# An antibody Fv against a phage tail assembly protein

Our starting design was an antibody Fv that sat against the helices and an adjoining loop of a phage tail assembly protein from Hyphomicrobiales. Every structure and binding outcome here was computed, not measured.

The target: MTKFLDLDAVTAKAEFTVKLNGTEHKLKIASVETFIQNQKEIEKLSLAATAAEELEVVIGIIKRAFPTMPEKEIRGLNLIQLEAIKDFALSANGEKVEPAEGEAPAEGNG

The starting design, numbered sequentially along each chain: VH: QITLKESGPTLVKPTQTLTLTCTVSGFPVIEYNVNWIRQPPGKALEWLGVIKWMGLNMYNAAFMSRLTITKDNSKNQVVLTMNNMDPVDTATYYCARTIDGERNYGLDYWGQGTLVTVSS VL: DIQMTQSPSSLSASVGDRVTITCKASQDVDSYVAWYQQKPGKAPKLLIYDASSRYTGVPDRFSGSGYGTDFTFTISSLQPEDIATYFCQQNYGDHMTFGQGTKLEIK

Predicted starting complex, target first:
Amino acid sequence: MTKFLDLDAVTAKAEFTVKLNGTEHKLKIASVETFIQNQKEIEKLSLAATAAEELEVVIGIIKRAFPTMPEKEIRGLNLIQLEAIKDFALSANGEKVEPAEGEAPAEGNG
Amino acid sequence: QITLKESGPTLVKPTQTLTLTCTVSGFPVIEYNVNWIRQPPGKALEWLGVIKWMGLNMYNAAFMSRLTITKDNSKNQVVLTMNNMDPVDTATYYCARTIDGERNYGLDYWGQGTLVTVSS
Amino acid sequence: DIQMTQSPSSLSASVGDRVTITCKASQDVDSYVAWYQQKPGKAPKLLIYDASSRYTGVPDRFSGSGYGTDFTFTISSLQPEDIATYFCQQNYGDHMTFGQGTKLEIK
């Protein structure tokens, strides 16, 4: 008996979209190469990294996640919008670390 | 006026998860890096990690397996979560921000600190 | 980890004295060193950043110097209110570390 796995039938759970300036942009499911690229860019940031250096890394993450979104429009976002779309992209691809679940927070002796 | 204030439990049992909230005022968290630092009684300061202003965190390698820092820009809050607490984690916990503009130099504003005791 | 070795561990001096504290990094940290003052029961206060830049509102008697691995913090004329523990700190790379501290007392 042959075990079989059809990778082409394995799909993402949901389709994610972001609307900007009246246009919907679909999330591109992150490949292994995209995860590696995102990690490499983040690892280049040090404690000494400038705001500009961090912004360029964030813009790169968004470009890889939403290839239909024009870079000029990405660069036109305010900081709140920019962080929101970055968090959305990373969370949808499973790249964002969440707080651990499983134990109640400790209580003070107050 | 710029302030940071740590709040959360002061007593934790071994193996429990610690959650501390840093509430800031006088600056928006989206514009500054916020750090967590602890000081065991009578010992040196120990950096735990930072949430950078765009949310790209860095953690002390000694803690990264059990440490998470998150934020809520609308509430101006930064949250430390630390799993599997042990008596050696007894310390005063501080949140502190990095100097504006360069983001990579000293910590100019600190909270008053909160003592967390880990014991049975 | 970049270790910050601070010396001396304690120091006793008279009002008006020049006080010098040193900090040695285990590897090159460029100019990314800060100095803090901590009084008992209080959070640290930033005095010096970027090795030699005095933070806003810090008196002129406090200064810092150094680059690479060797850093110096100086109080040019010690005042009674300067009784505290002083820490160096590096923030080079992806990890922040503090010196063990120097306890300063007035004799």

Heavy-chain CDR-H2 lay across the helices around target Glu54, while light-chain CDR-L3 met the loop at target Leu47. Each variant was built on the best design so far, the template.

## Lysine in place of heavy-chain Ile30, tyrosine in place of heavy-chain Asn104

Ile30, in CDR-H1, rested against target Leu79, Ile80 and Glu83; Asn104, in CDR-H3, skimmed the target loop. This variant was predicted to bind more loosely. It could not be placed reliably, so neither mutation could be singled out.

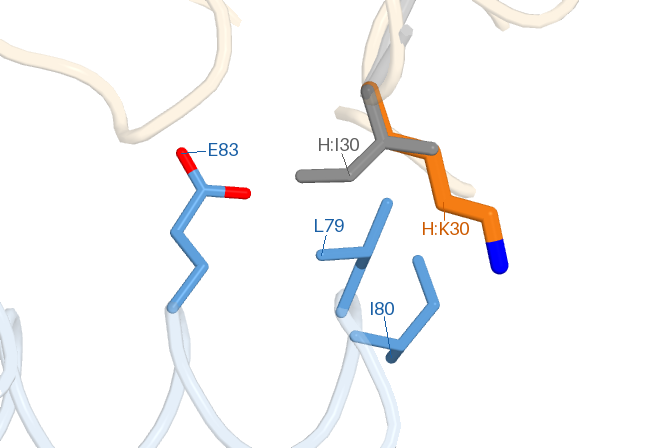
Lysine (orange) in place of heavy-chain Ile30 (gray), overlaid on the template pose beside target Leu79, Ile80 and Glu83 (blue). These views use one predicted model apiece and draw its polar contacts as dashes; some don't hold up in repeat predictions, and the text doesn't count them.

## Lysine in place of light-chain Asp94

Asp94, in CDR-L3, only grazed target Leu47. With lysine, the modelled interface bound better, and this became the template. The pose shifted, and lysine hydrogen-bonded to the backbone of target Glu43 and Leu45. Its amine probably suited carbonyl oxygens that aspartate could not serve.

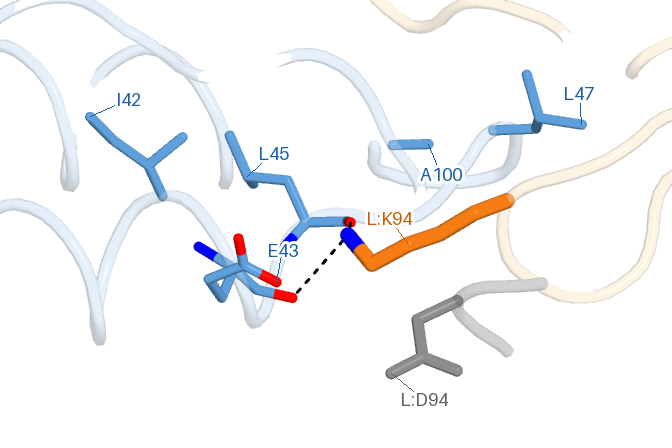
Lysine in place of light-chain Asp94, with target Glu43, Leu45 and Leu47.

## Lysine in place of heavy-chain Asn57

Asn57, in CDR-H2, brushed target Pro99 and Ala100. Predicted binding strength seemed about level with the template, which stayed. Lysine found no lasting partner, which may explain why.

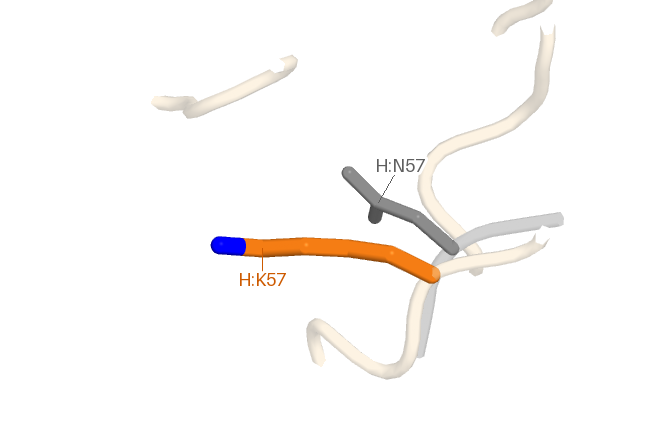
Lysine in place of heavy-chain Asn57, with no target residue close enough to show.

## Histidine in place of heavy-chain Met54

Met54, in CDR-H2, nestled among target Leu55, Val58, Leu82 and Glu83, its backbone hydrogen-bonded to Lys86. When histidine was introduced, computed binding declined. In a shifted pose, histidine traded those contacts for a hydrogen bond to target Glu54. A polar ring was apparently a poor substitute on this largely hydrophobic patch.

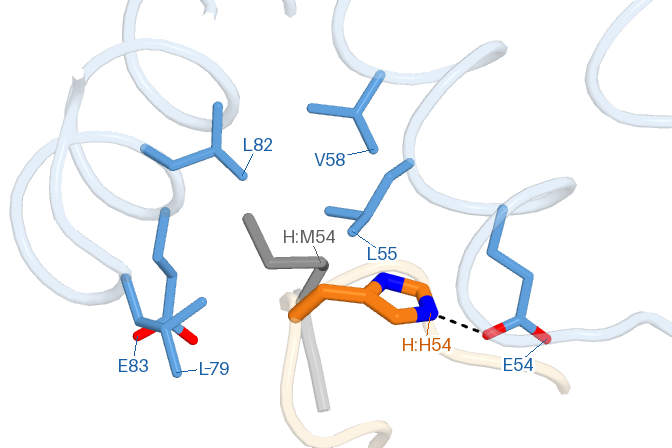
Histidine in place of heavy-chain Met54, with target Glu54, Leu55, Val58 and Leu82.

## Leucine in place of light-chain Tyr32

Tyr32, in CDR-L1, leaned on target Ala48. Leucine left predicted affinity about as it was and was not kept. It made no steady contact, suggesting that the ring had contributed little.

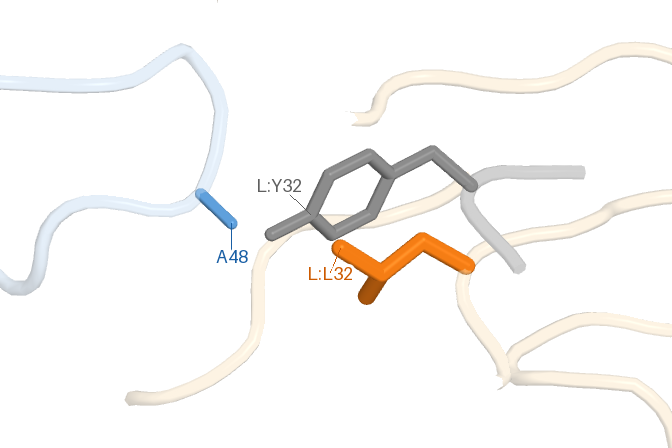
Leucine in place of light-chain Tyr32, with target Ala48.

## Phenylalanine in place of heavy-chain Tyr105

Tyr105, in CDR-H3, touched target Ala48 and hydrogen-bonded to its backbone. This variant was expected to bind much like the template, which stood. Phenylalanine kept the contact without the bond, so the hydroxyl looked dispensable.

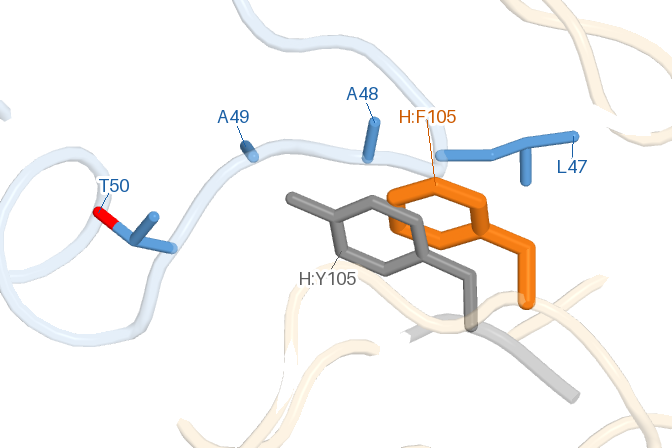
Phenylalanine in place of heavy-chain Tyr105, with target Leu47 through Thr50.

## Phenylalanine in place of light-chain Tyr32

That brought us back to the tyrosine in CDR-L1 beside target Ala48. With phenylalanine, the modelled interface bound about the same, and tyrosine stayed. The ring still met Ala48, while heavy-chain Asn104 gained a hydrogen bond to the target Leu47 backbone, without evident benefit. Position 32 seemed tolerant.

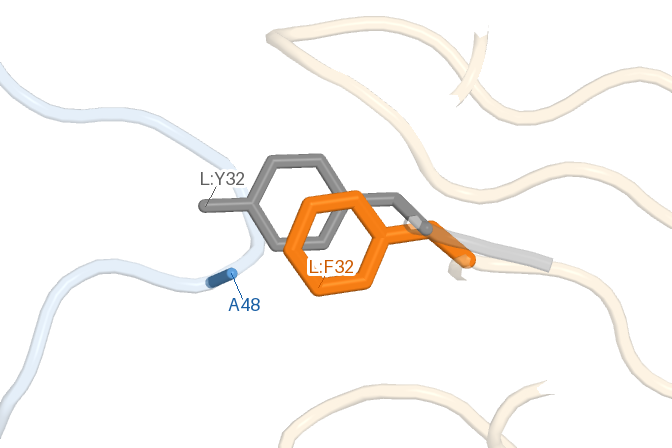
Phenylalanine in place of light-chain Tyr32, with target Ala48.

## Phenylalanine in place of heavy-chain Leu56

Leu56, in CDR-H2, scarcely reached target Leu45, Lys86 and Val97. Predicted binding strength with phenylalanine was far higher, and the mutation was carried forward. The pose adjusted, with the ring settling among target Ile42, Leu45, Glu54, Val58, Ile61 and Lys86. It probably filled a mostly hydrophobic hollow that leucine had left open.

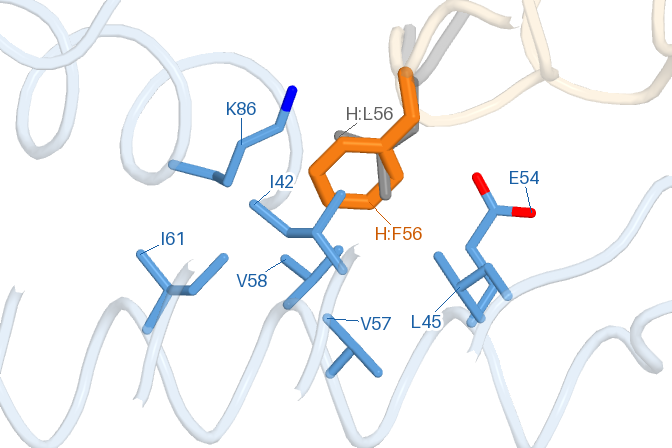
Phenylalanine in place of heavy-chain Leu56, with target Ile42, Leu45, Val58 and Ile61.

## Methionine in place of heavy-chain Lys52, glycine in place of heavy-chain Trp53

In CDR-H2, Lys52 touched target Glu54 and hydrogen-bonded to the Ser46 backbone. Trp53 covered target Ala51, Leu55 and Leu79 and hydrogen-bonded to Glu54. When both mutations were introduced, computed binding improved, giving a new template.

Methionine lay against target Leu45 and Glu54, glycine made little contact, and light-chain Asn91 reached target Leu47 as the pose moved. Shedding bulk and charge may have let CDR-H2 settle better, but neither mutation was tested alone.

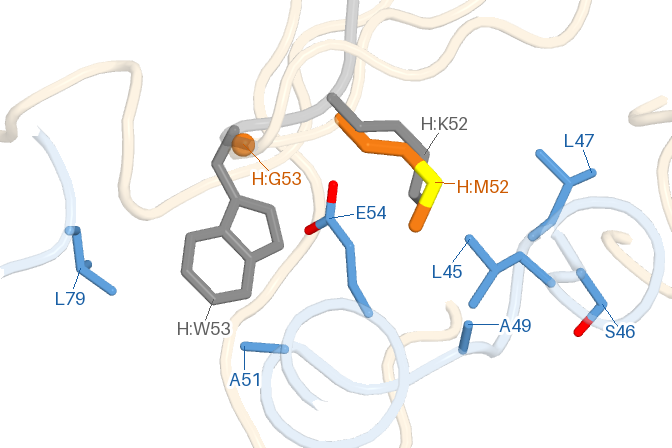
Methionine and glycine in place of heavy-chain Lys52 and Trp53, with target Leu45, Ser46, Ala51 and Glu54.

## Lysine in place of heavy-chain Asn57, revisited

By now Asn57 had no stable partner on the target. Lysine again left predicted affinity essentially unchanged and was set aside. It did form a salt bridge with target Glu98, perhaps too exposed to water to matter.

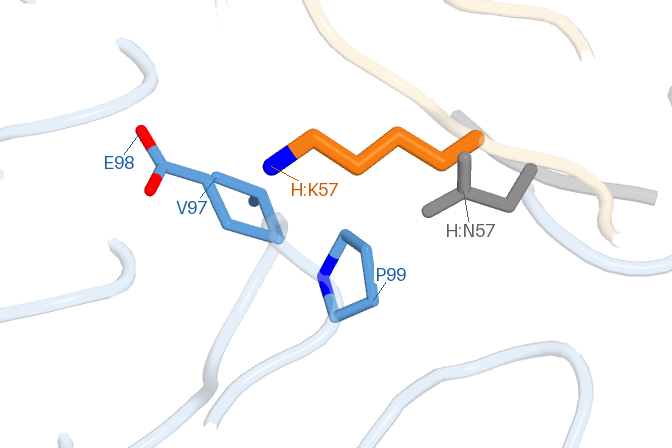
Lysine in place of heavy-chain Asn57, with target Val97, Glu98 and Pro99.

## Aspartate in place of heavy-chain Gly53

Gly53 sat just within reach of target Glu54 and Glu83. The aspartate variant was predicted to bind more loosely. Its carboxylate lay near that of Glu54 and the pose shifted, so charge repulsion was the likely cause.

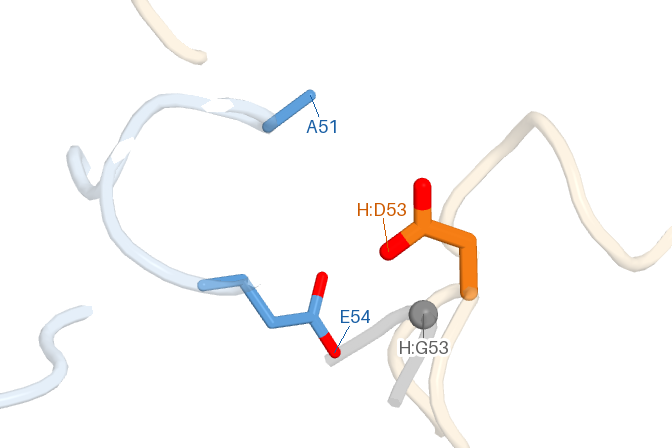
Aspartate in place of heavy-chain Gly53, with target Ala51 and Glu54.

## Glutamine in place of heavy-chain Asp100

Asp100, in CDR-H3, made no consistent target contact. With glutamine, the modelled interface bound much as before, so the template remained. Glutamine merely grazed target Ala51, presumably too lightly to help.

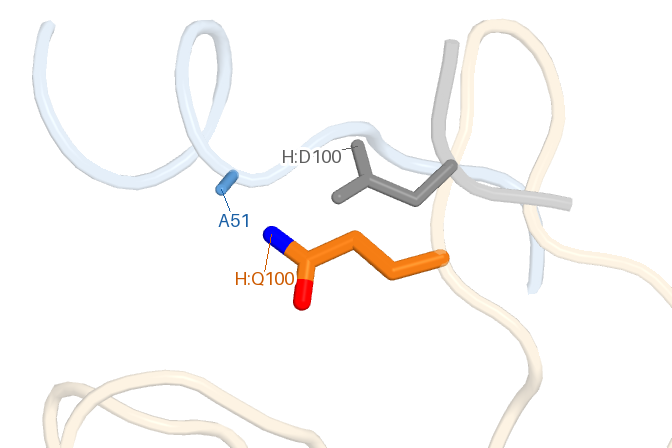
Glutamine in place of heavy-chain Asp100, with target Ala51.

## Methionine in place of heavy-chain Phe56

Phe56 pressed against target Ile42, Leu45, Glu54 and Val58. Predicted binding strength with methionine seemed lower than for the template. The pose shifted, and methionine only skimmed the hollow. Since leucine had also fallen short, hydrophobicity alone appeared insufficient without the ring's breadth.

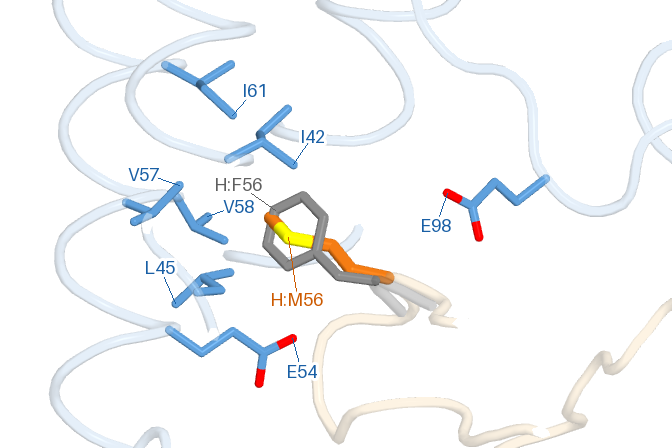
Methionine in place of heavy-chain Phe56, with target Ile42, Leu45, Glu54 and Val58.

## Isoleucine in place of heavy-chain Met58

Met58, in CDR-H2, lay along target Ser46 and Leu47. When isoleucine was introduced, computed binding held roughly steady, and methionine stayed. Isoleucine kept those contacts and added target Ala100, but light-chain Lys94 lost its bond to target Leu45. Gains and losses may have cancelled.

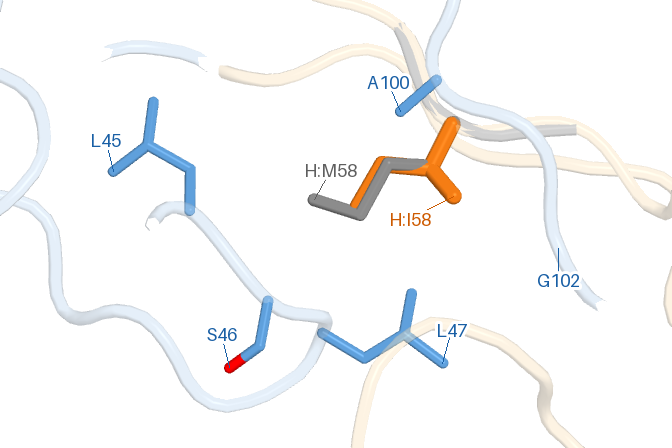
Isoleucine in place of heavy-chain Met58, with the template overlaid on the new pose beside target Ser46, Leu47 and Ala100.

## Alanine in place of heavy-chain Glu102

Glu102, in CDR-H3, brushed target Thr50. Alanine left predicted affinity about where it was and was not adopted. It touched Thr50 just as faintly, suggesting a peripheral position.

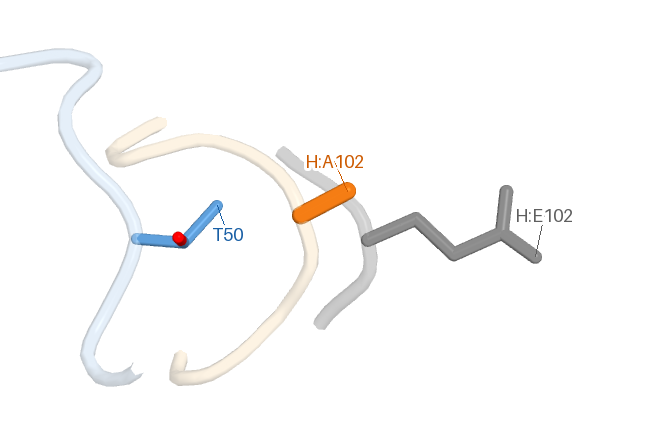
Alanine in place of heavy-chain Glu102, with the template overlaid on the new pose beside target Thr50.

## What the predictions favored

The best design carried light-chain Lys94 with heavy-chain Met52, Gly53 and Phe56. Its interface was confidently modelled, and it was predicted to bind far better than the start.

Its sequence: VH: QITLKESGPTLVKPTQTLTLTCTVSGFPVIEYNVNWIRQPPGKALEWLGVIMGMGFNMYNAAFMSRLTITKDNSKNQVVLTMNNMDPVDTATYYCARTIDGERNYGLDYWGQGTLVTVSS VL: DIQMTQSPSSLSASVGDRVTITCKASQDVDSYVAWYQQKPGKAPKLLIYDASSRYTGVPDRFSGSGYGTDFTFTISSLQPEDIATYFCQQNYGKHMTFGQGTKLEIK

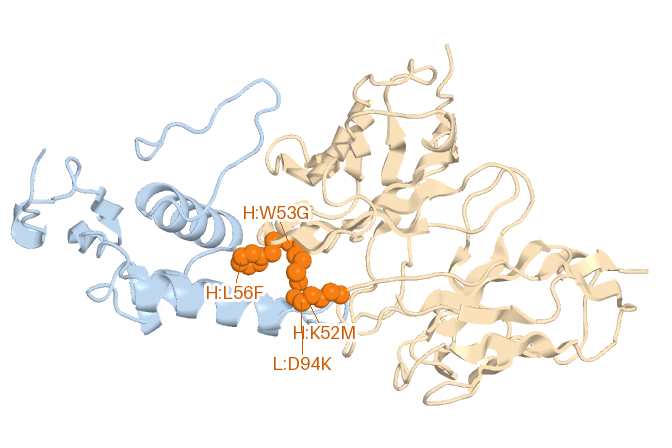
The whole final complex, with the target pale blue, the binder pale orange and side chains that differ from the start as orange spheres.

So what did this target want? Above all, the predictions favored a hydrophobic CDR-H2: an aromatic ring at heavy-chain 56 against target Ile42, Leu45 and Val58, and methionine at heavy-chain 54 against target Leu55 and Val58. Heavy-chain Met52 and Gly53 were favored as a pair. At light-chain 94, they preferred a long, positive hydrogen-bond donor that could reach the target backbone.

Around that core, heavy-chain Ile30, Lys71 and Asn73 met target Glu83, while heavy-chain Trp47 and light-chain Gly93 held target Leu47, though none was varied alone. The mutations tried at light-chain 32 and heavy-chain 57, 58, 100, 102 and 105 mattered little.

On the heavy chain, the predictions argued against a negative charge at 53, histidine at 54, leucine or methionine at 56, and lysine at 30 combined with tyrosine at 104.